# Designing a minibinder against a Streptomyces acyl carrier protein

The target is an acyl carrier protein from Streptomyces, a member of a family that holds growing acyl chains during fatty acid and polyketide synthesis. The site is a patch of helix and loop that mixes nonpolar side chains with serines and acidic residues.

Target sequence: MSAVQSTAREALTREAVTERLKQLLGELLEMEPSDLDDEVPLSAFGIDSMTSSVLVSGVEKWCGAQLESAGALGSLTLTEVADEVVALLRPLPERN

Starting binder, 85 residues: SNMEREALRLLRELRRRAREVLREVERAKGEDKEEVFRIAREKIERIRESIKRILARGKPSRDQKGELKEIGEIYMRAQREIRRN

Here is the predicted structure of the unmutated complex.
């Protein structure tokens, strides 16, 4: 048996996802992750369509699912993106 | 603080420059369009680099976040206009 959830991927919180997003975005924008504010829209960092596509691809690869906000990423904050990623990574299905 | 006030002043200047870039892009027509877009991209990049330096100095205040949001909206409009043409 194994503690499947504990070794490679921990239970993800908004905070942990936000930090990962900052690492990805910081690499793309050549900024320190700590300089990226959680509550500023991504467009304020000057993300163009190429950078946005790379970010979306990186997030989708990381979470193994498609990001519904991909087309509107520039209008979202890191917190808002992180909320979607957390929802995608949790195993519990959402019902409407 | 003097540094917070200076950062806010700089962001307001950058917003003004971004708005000017947007106007230039919106007015571009005909043979001059590609040159206008090339220059606009260079101006946008310089504005982005200035924003990076401001953010490296510390967490933005509420007023600074407001200016950044305005700049972001202007960027999205300018890039959309460039992409349409």
């Amino acid at each position: 048996m194994s503690a499947v959830q504990s070794t490679a991927r921990e239970a993800l919180t908004r905070e942990a996802v936000t930090e990962r997003l900052k690492q990805l975005l910081g690499e793309l924008l050549e900024m320190e992750p700590s300089d990226l504010d959680d509550e500023v829209p991504l467009s304020a960092f000057g993300i163009d369509s190429m950078t946005s596509s790379v970010l979306v691809s990186g997030v989708e690869k990381w979470c193994g699912a498609q990001l519904e906000s991909a087309g509107a990423l520039g209008s979202l904050t890191l917190t808002e993106v992180a909320d979607e990623v957390v929802a995608l990574l949790r195993p519990l299905p959402e019902r409407n | 603080s003097n540094m917070e006030r200076e950062a806010l002043r700089l962001l307001r200047e950058l917003r003004r420059r971004a708005r000017e870039v947007l106007r230039e892009v919106e007015r571009a027509k005909g043979e001059d369009k590609e040159e206008v877009f090339r220059i606009a991209r260079e101006k946008i990049e310089r504005i982005r680099e200035s924003i990076k330096r401001i953010l490296a100095r510390g967490k933005p205040s509420r007023d600074q976040k407001g200016e950044l949001k305005e700049i972001g909206e202007i960027y999205m409009r300018a890039q959309r206009e460039i992409r349409r043409n």

The binder starts with helix 2 against target L29, E30, M31, F45 and G46, and the following loop beside target D37. Helix 3 runs along the target from D37 to D48 and also reaches target G74 and S75.

Every structure and outcome here is computed, and no binding has been measured. Each candidate is compared with the current lead, initially the starting binder, and mutations always refer to the binder.

## 1. K52L

What happens when leucine replaces this helix 2 lysine?

Prediction: K52L is predicted to impair binding severely. In the current lead, K52 hydrogen-bonds to the backbone of target L29 and E30 and rests against target M31. The candidate cannot be placed reliably on the target. Leucine could offer M31 a nonpolar surface, but its side chain cannot donate hydrogen bonds, which probably explains the loss. K52 stays.

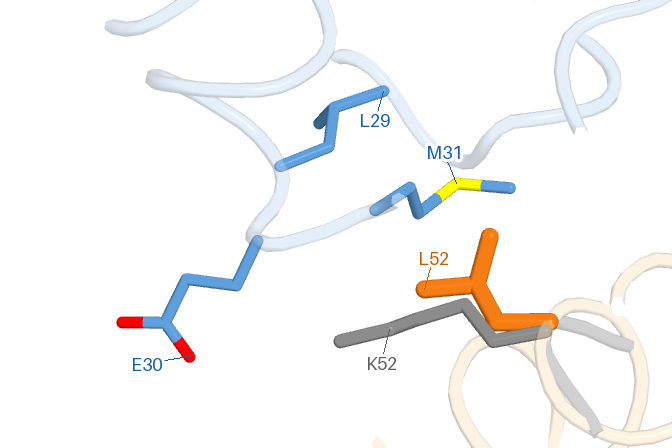
K52L overlaid on the earlier pose near target L29, E30 and M31, with the old side chain gray, the new one orange and target residues blue. Each close-up shows one of several predicted models, with close polar atoms joined by dashes; the text counts only contacts that most of the models share.

## 2. Y75K, M76R and Q79E

How does helix 3 respond to three new charges?

Prediction: The candidate is predicted to bind far more weakly. Binder Y75 lies against target G46, M76 against target S43, G74 and S75, and Q79 against target D48. With the mutations, no dependable complex emerges. Charges may be costly to bury against these small, uncharged residues, and E79 might repel target D48, but the effects cannot be separated. The current lead stands.

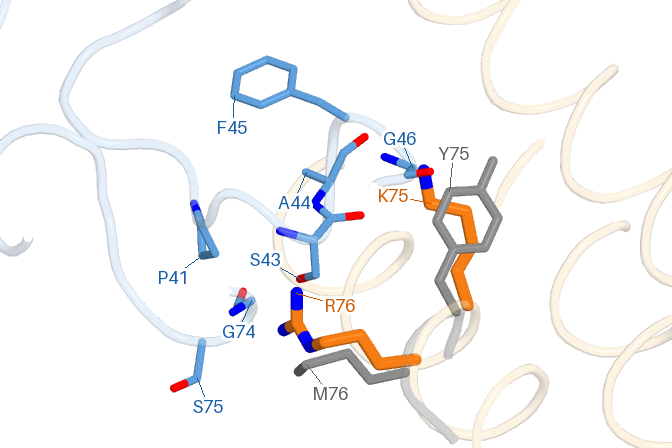
M76R and Y75K overlaid on the earlier pose, near target S43, G46, G74 and S75.

## 3. R48V

What does a short, branched side chain do at this helix 2 position?

Prediction: R48V is predicted to improve binding. The arginine contacts target F45 and G46, whereas valine touches only F45, and binder K52 gives up its hydrogen bond to the target E30 backbone. The gain therefore does not come from added contacts. A compact nonpolar group plausibly suits the phenylalanine ring better than a long, flexible, charged one. This candidate becomes the current lead.

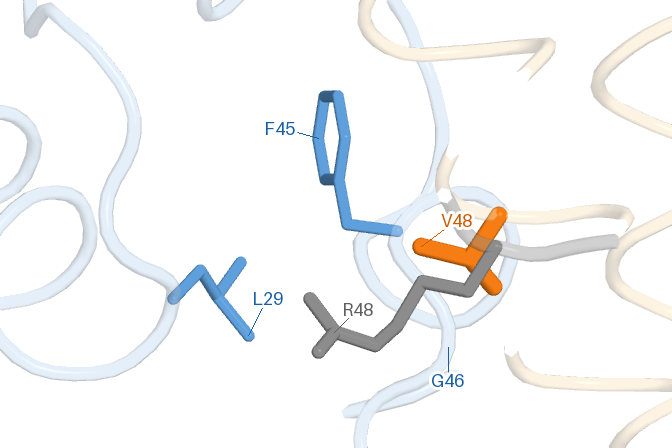
R48V with target L29, F45 and G46.

## 4. V48T, A56V and L68A

What follows from two mutations in helix 2 and one in helix 3?

Prediction: Together they are expected to hurt considerably. In the current lead, V48 meets target F45, A56 grazes target D35, and L68 covers target V40 and A44. The candidate's position on the target is uncertain. Threonine brings a hydroxyl to a nonpolar contact, valine adds bulk near D35, and alanine removes most of leucine's surface. Any of these could be responsible, and none is kept.

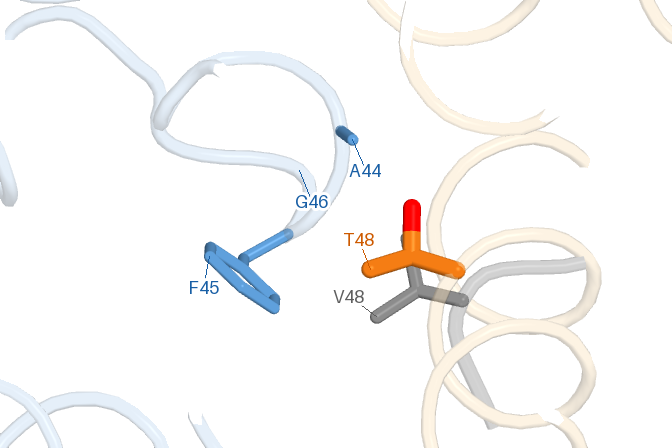
V48T overlaid on the earlier pose, near target A44, F45 and G46.

## 5. I51L and K69A

How does a leucine in helix 2 fare alongside an alanine in helix 3?

Prediction: This pair is predicted to weaken binding greatly. Binder I51 only brushes target A44, while K69 leans on target P41. The model finds no convincing arrangement for the candidate. Alanine may be too short to cover the proline, or leucine's different branching may disturb the fit of helix 2. The current lead is unchanged.

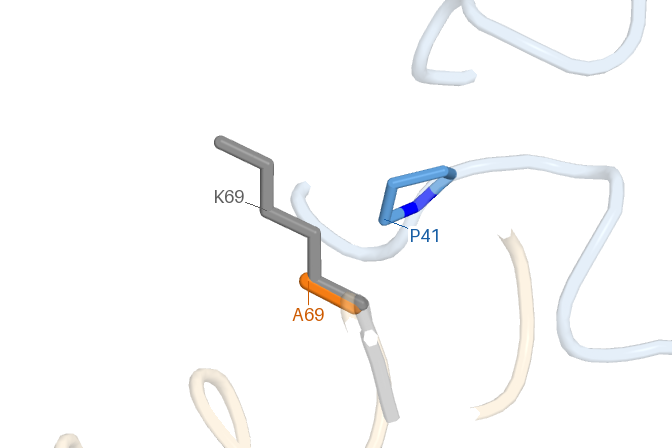
K69A overlaid on the earlier pose, beside target P41.

## 6. K65R, K69V and Y75R

What comes of placing two arginines and a valine along helix 3?

Prediction: Binding is predicted to be much weaker. In the current lead, K65 forms salt bridges with target D37 and E39, K69 touches target P41, and Y75 sits against target S43 and G46. The candidate's contacts cannot be read with confidence. Arginine preserves the charge at 65 but changes its geometry, and valine shortens the reach at 69. As in candidate 2, position 75 gains a positive charge, a possible shared cause. All three mutations are dropped.

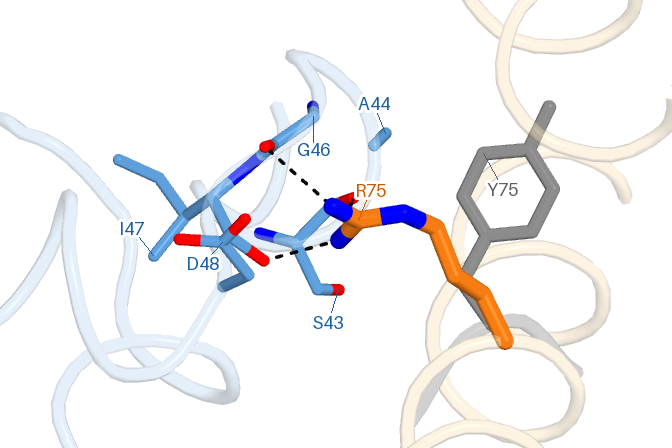
Y75R with target S43, A44, G46, I47 and D48.

## 7. I51L and K59E

What is the effect of pairing I51L with a charge reversal in the loop?

Prediction: The combination is predicted to impair binding sharply. Binder I51 has only a glancing contact with target A44, as K59 does with target D37, yet the candidate has no well-defined placement. Glutamate could be repelled by this acidic stretch of the target. I51L also appears in candidate 5, which makes it suspect, although it is never tested alone. Neither mutation is carried forward.

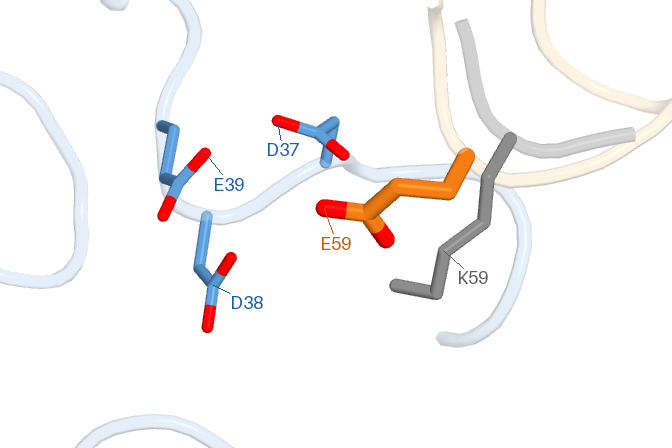
K59E overlaid on the earlier pose, near target D37, D38 and E39.

## 8. Y75F and Q79D

What happens when helix 3 loses a hydroxyl and gains an aspartate?

Prediction: The candidate is predicted to bind more tightly. Where Y75 rests on target S43 and G46, F75 lightly touches target S43 and A44. D79 keeps the glutamine's contact with target D48 and adds a hydrogen bond to target S49, which binder R83 now also contacts.

D79 and target D48 carry like charges, so the new interactions with S49 may outweigh some repulsion, though F75 could also contribute. Both mutations enter the current lead.

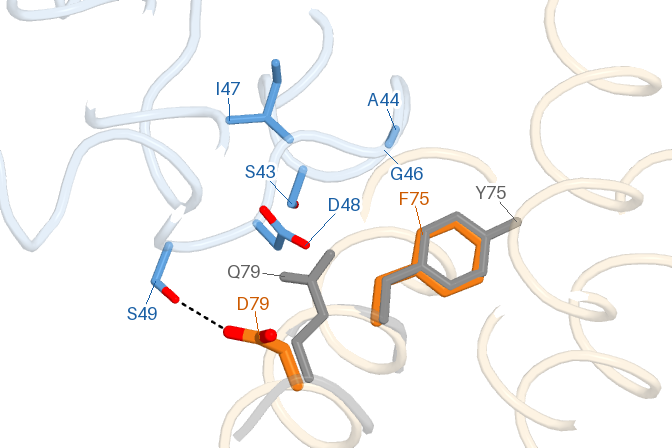
Y75F and Q79D with target S43, A44, G46, D48 and S49.

## 9. L55M and K69T

How do methionine in helix 2 and threonine in helix 3 perform together?

Prediction: They are expected to help. M55 takes over leucine's contact with target F45, T69 takes over lysine's with target P41, and binder I51 now meets F45 too. Flexible methionine may let helix 2 settle around the ring, while threonine seems able to cover the proline without a long, charged side chain. Their shares of the gain are unknown, and both are carried forward.

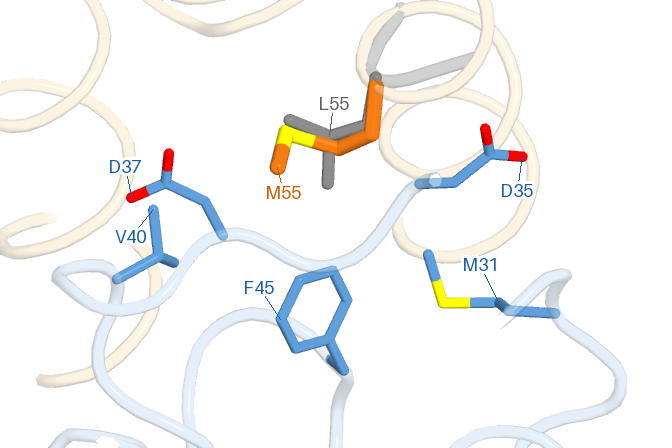
L55M with target M31, D35, D37, V40 and F45.

## 10. M55T, A56G and F75D

What do smaller side chains do at these three positions?

Prediction: A large loss of binding is predicted. In the current lead, M55 contacts target F45, A56 skims target D35, and F75 lies against target A44. The candidate yields no trustworthy complex. Threonine and aspartate put polar groups at nonpolar contacts, and glycine tends to destabilize helices, so several causes are plausible. The current lead is retained.

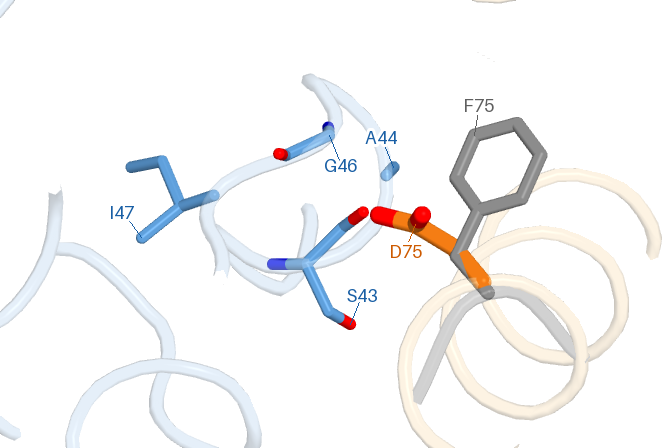
F75D overlaid on the earlier pose, near target S43, A44, G46 and I47.

## 11. G72A, M76V and R83M

How does helix 3 fare with three nonpolar replacements?

Prediction: The set is predicted to strengthen binding. A72 preserves glycine's backbone hydrogen bond to target S43 and adds contacts with target P41 and A44. V76 keeps only target S75 among methionine's partners. M83 still touches target S49 but lacks arginine's hydrogen bond to it.

Elsewhere, binder V48 reaches target G46, K65 lies closer against target D37 and V40, and L68 leaves target A44. Alanine's methyl group may fill a small gap and steady the helix, but its contribution is not isolated. The candidate becomes the current lead.

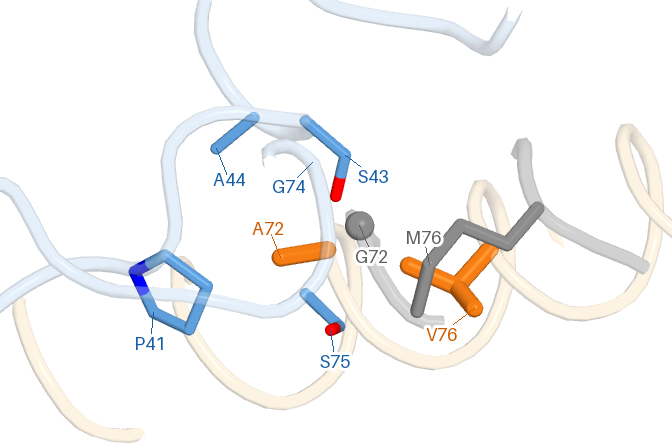
M76V and G72A with target P41, S43, A44, G74 and S75.

## 12. E34P and I44V

What do a proline and a valine change in helix 2?

Prediction: Binding is predicted to stay about the same. Neither binder position has a lasting contact with the target, before or after mutation, which probably explains the indifference. The current lead keeps E34 and I44.

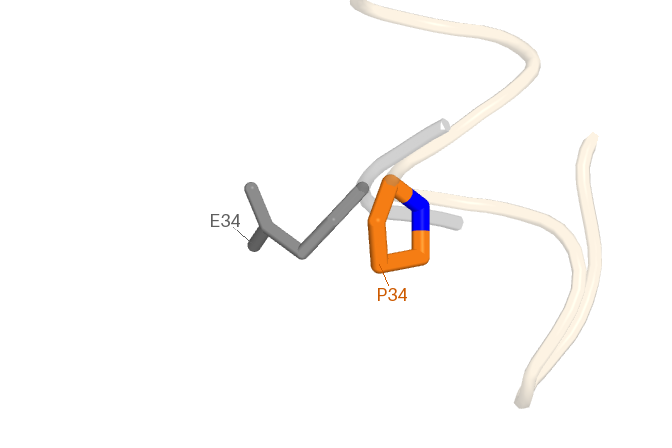
E34P, with no target residue near enough to be drawn.

## 13. L68Y and D79H

What happens when two ring-bearing side chains enter helix 3?

Prediction: The candidate is predicted to bind much more weakly. Y68 touches target V40, as leucine does. H79 stays against target D48 but loses aspartate's contact with target S49, including hydrogen bonds to its side chain and backbone. Binder I51 also leaves target F45, and K65 loses its contact and salt bridge with target D37.

Relieving the like-charge pairing at D48 does not rescue this candidate. The missing hydrogen bonds may be the cause, or the bulkier tyrosine may shift the interface. Both mutations are set aside.

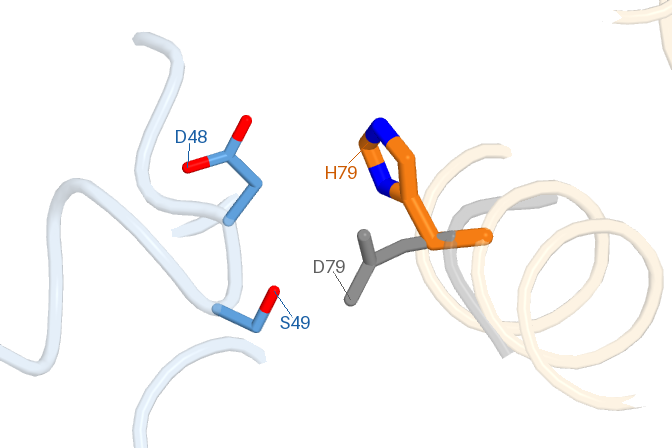
D79H with target D48 and S49.

## 14. M55F and A72G

How does phenylalanine at 55 combine with a return to glycine at 72?

Prediction: This pair is expected to hurt badly. In the current lead, M55 meets target F45, while A72 contacts target P41 and A44 and hydrogen-bonds through its backbone to target S43. The candidate cannot be positioned with any certainty. Earlier leads tolerate glycine at 72, so a rigid ring crowding F45 is a reasonable suspect, though losing the methyl group may also matter. M55 and A72 stay.

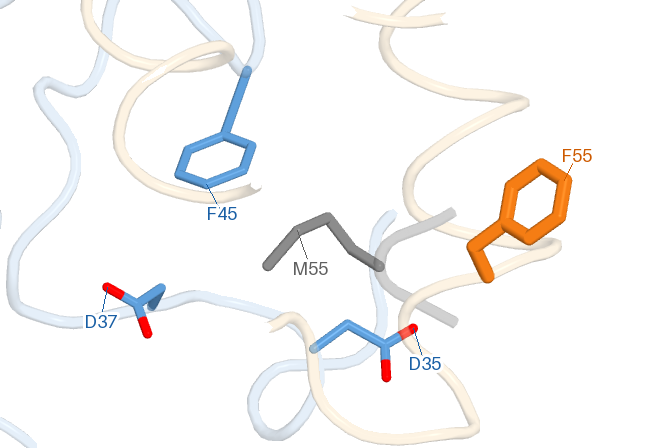
M55F overlaid on the earlier pose, near target D35, D37 and F45.

## 15. E35R

What does reversing this charge in helix 2 do?

Prediction: E35R is expected to make little difference. Neither glutamate nor arginine at binder position 35 consistently touches the target, so the positive charge probably sits too far from the acidic residues to matter. The current lead stands.

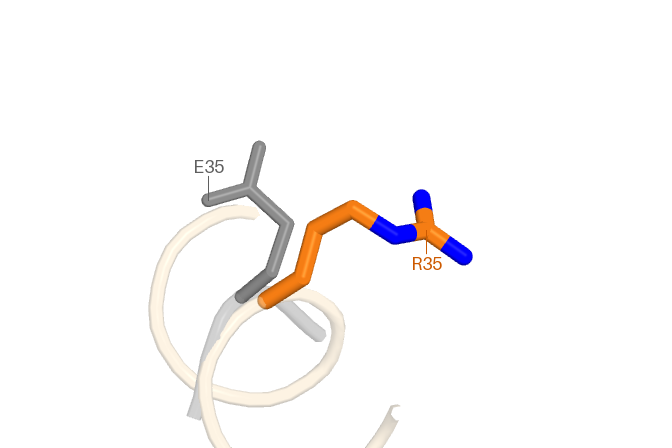
E35R, with no target residue within drawing range.

## 16. E35R, R46E and A78I

What if E35R is joined by another charge reversal in helix 2 and an isoleucine in helix 3?

Prediction: Predicted binding is essentially unchanged. All three binder positions lack persistent target contacts with either side chain, so the mutations seem to leave the interface alone. None is adopted.

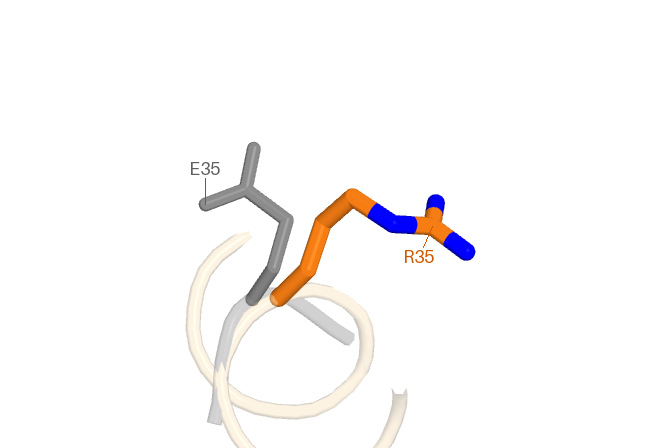
E35R in this candidate, with no target residue close enough to show.

## The resulting design

Candidate 11 is the best overall. It carries R48V, L55M, K69T, G72A, Y75F, M76V, Q79D and R83M, has a confidently modelled interface, and is predicted to bind far more tightly than the starting binder.

Final sequence: SNMEREALRLLRELRRRAREVLREVERAKGEDKEEVFRIAREKIERIVESIKRIMARGKPSRDQKGELTEIAEIFVRADREIMRN

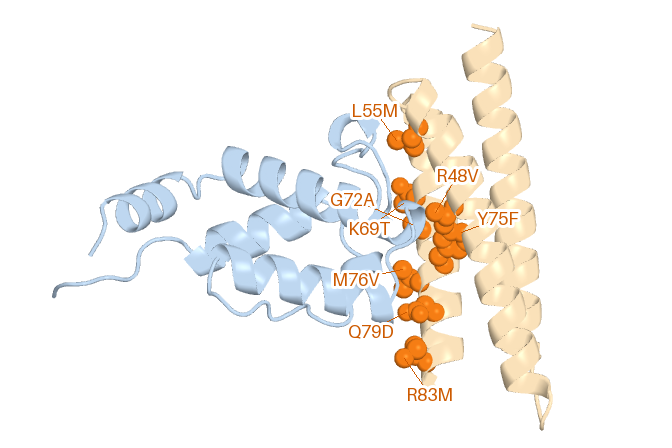
The whole final complex, with the target pale blue, the binder pale orange and side chains that differ from the start as orange spheres.

## What this target wants from a binder

On helix 2, the predictions favor aliphatic side chains around target F45, supplied by binder V48, I51 and M55. Beside them, K52 provides a hydrogen-bond donor for the target L29 backbone. Only the preferences at 48 and 52 rest on single mutations, so the rest are more tentative.

At the acidic end of the site, the predictions favor binder K65 pairing with target D37 and E39, with P60 against D37. Along helix 3, they favor uncharged side chains: L68 at target V40, T69 and a small A72 at target P41, F75 at target S43 and A44, and V76 at target S75. Target S49 is met by binder M83 and by D79, which accepts hydrogen bonds despite the neighboring target D48.

The predictions argue against leucine at binder position 52. With less certainty, they also disfavor a charge at 75, leucine at 51, threonine at 48 or 55, glutamate at 59, and aromatic rings at 55 or 68. The mutations tried away from the interface bring no predicted gain.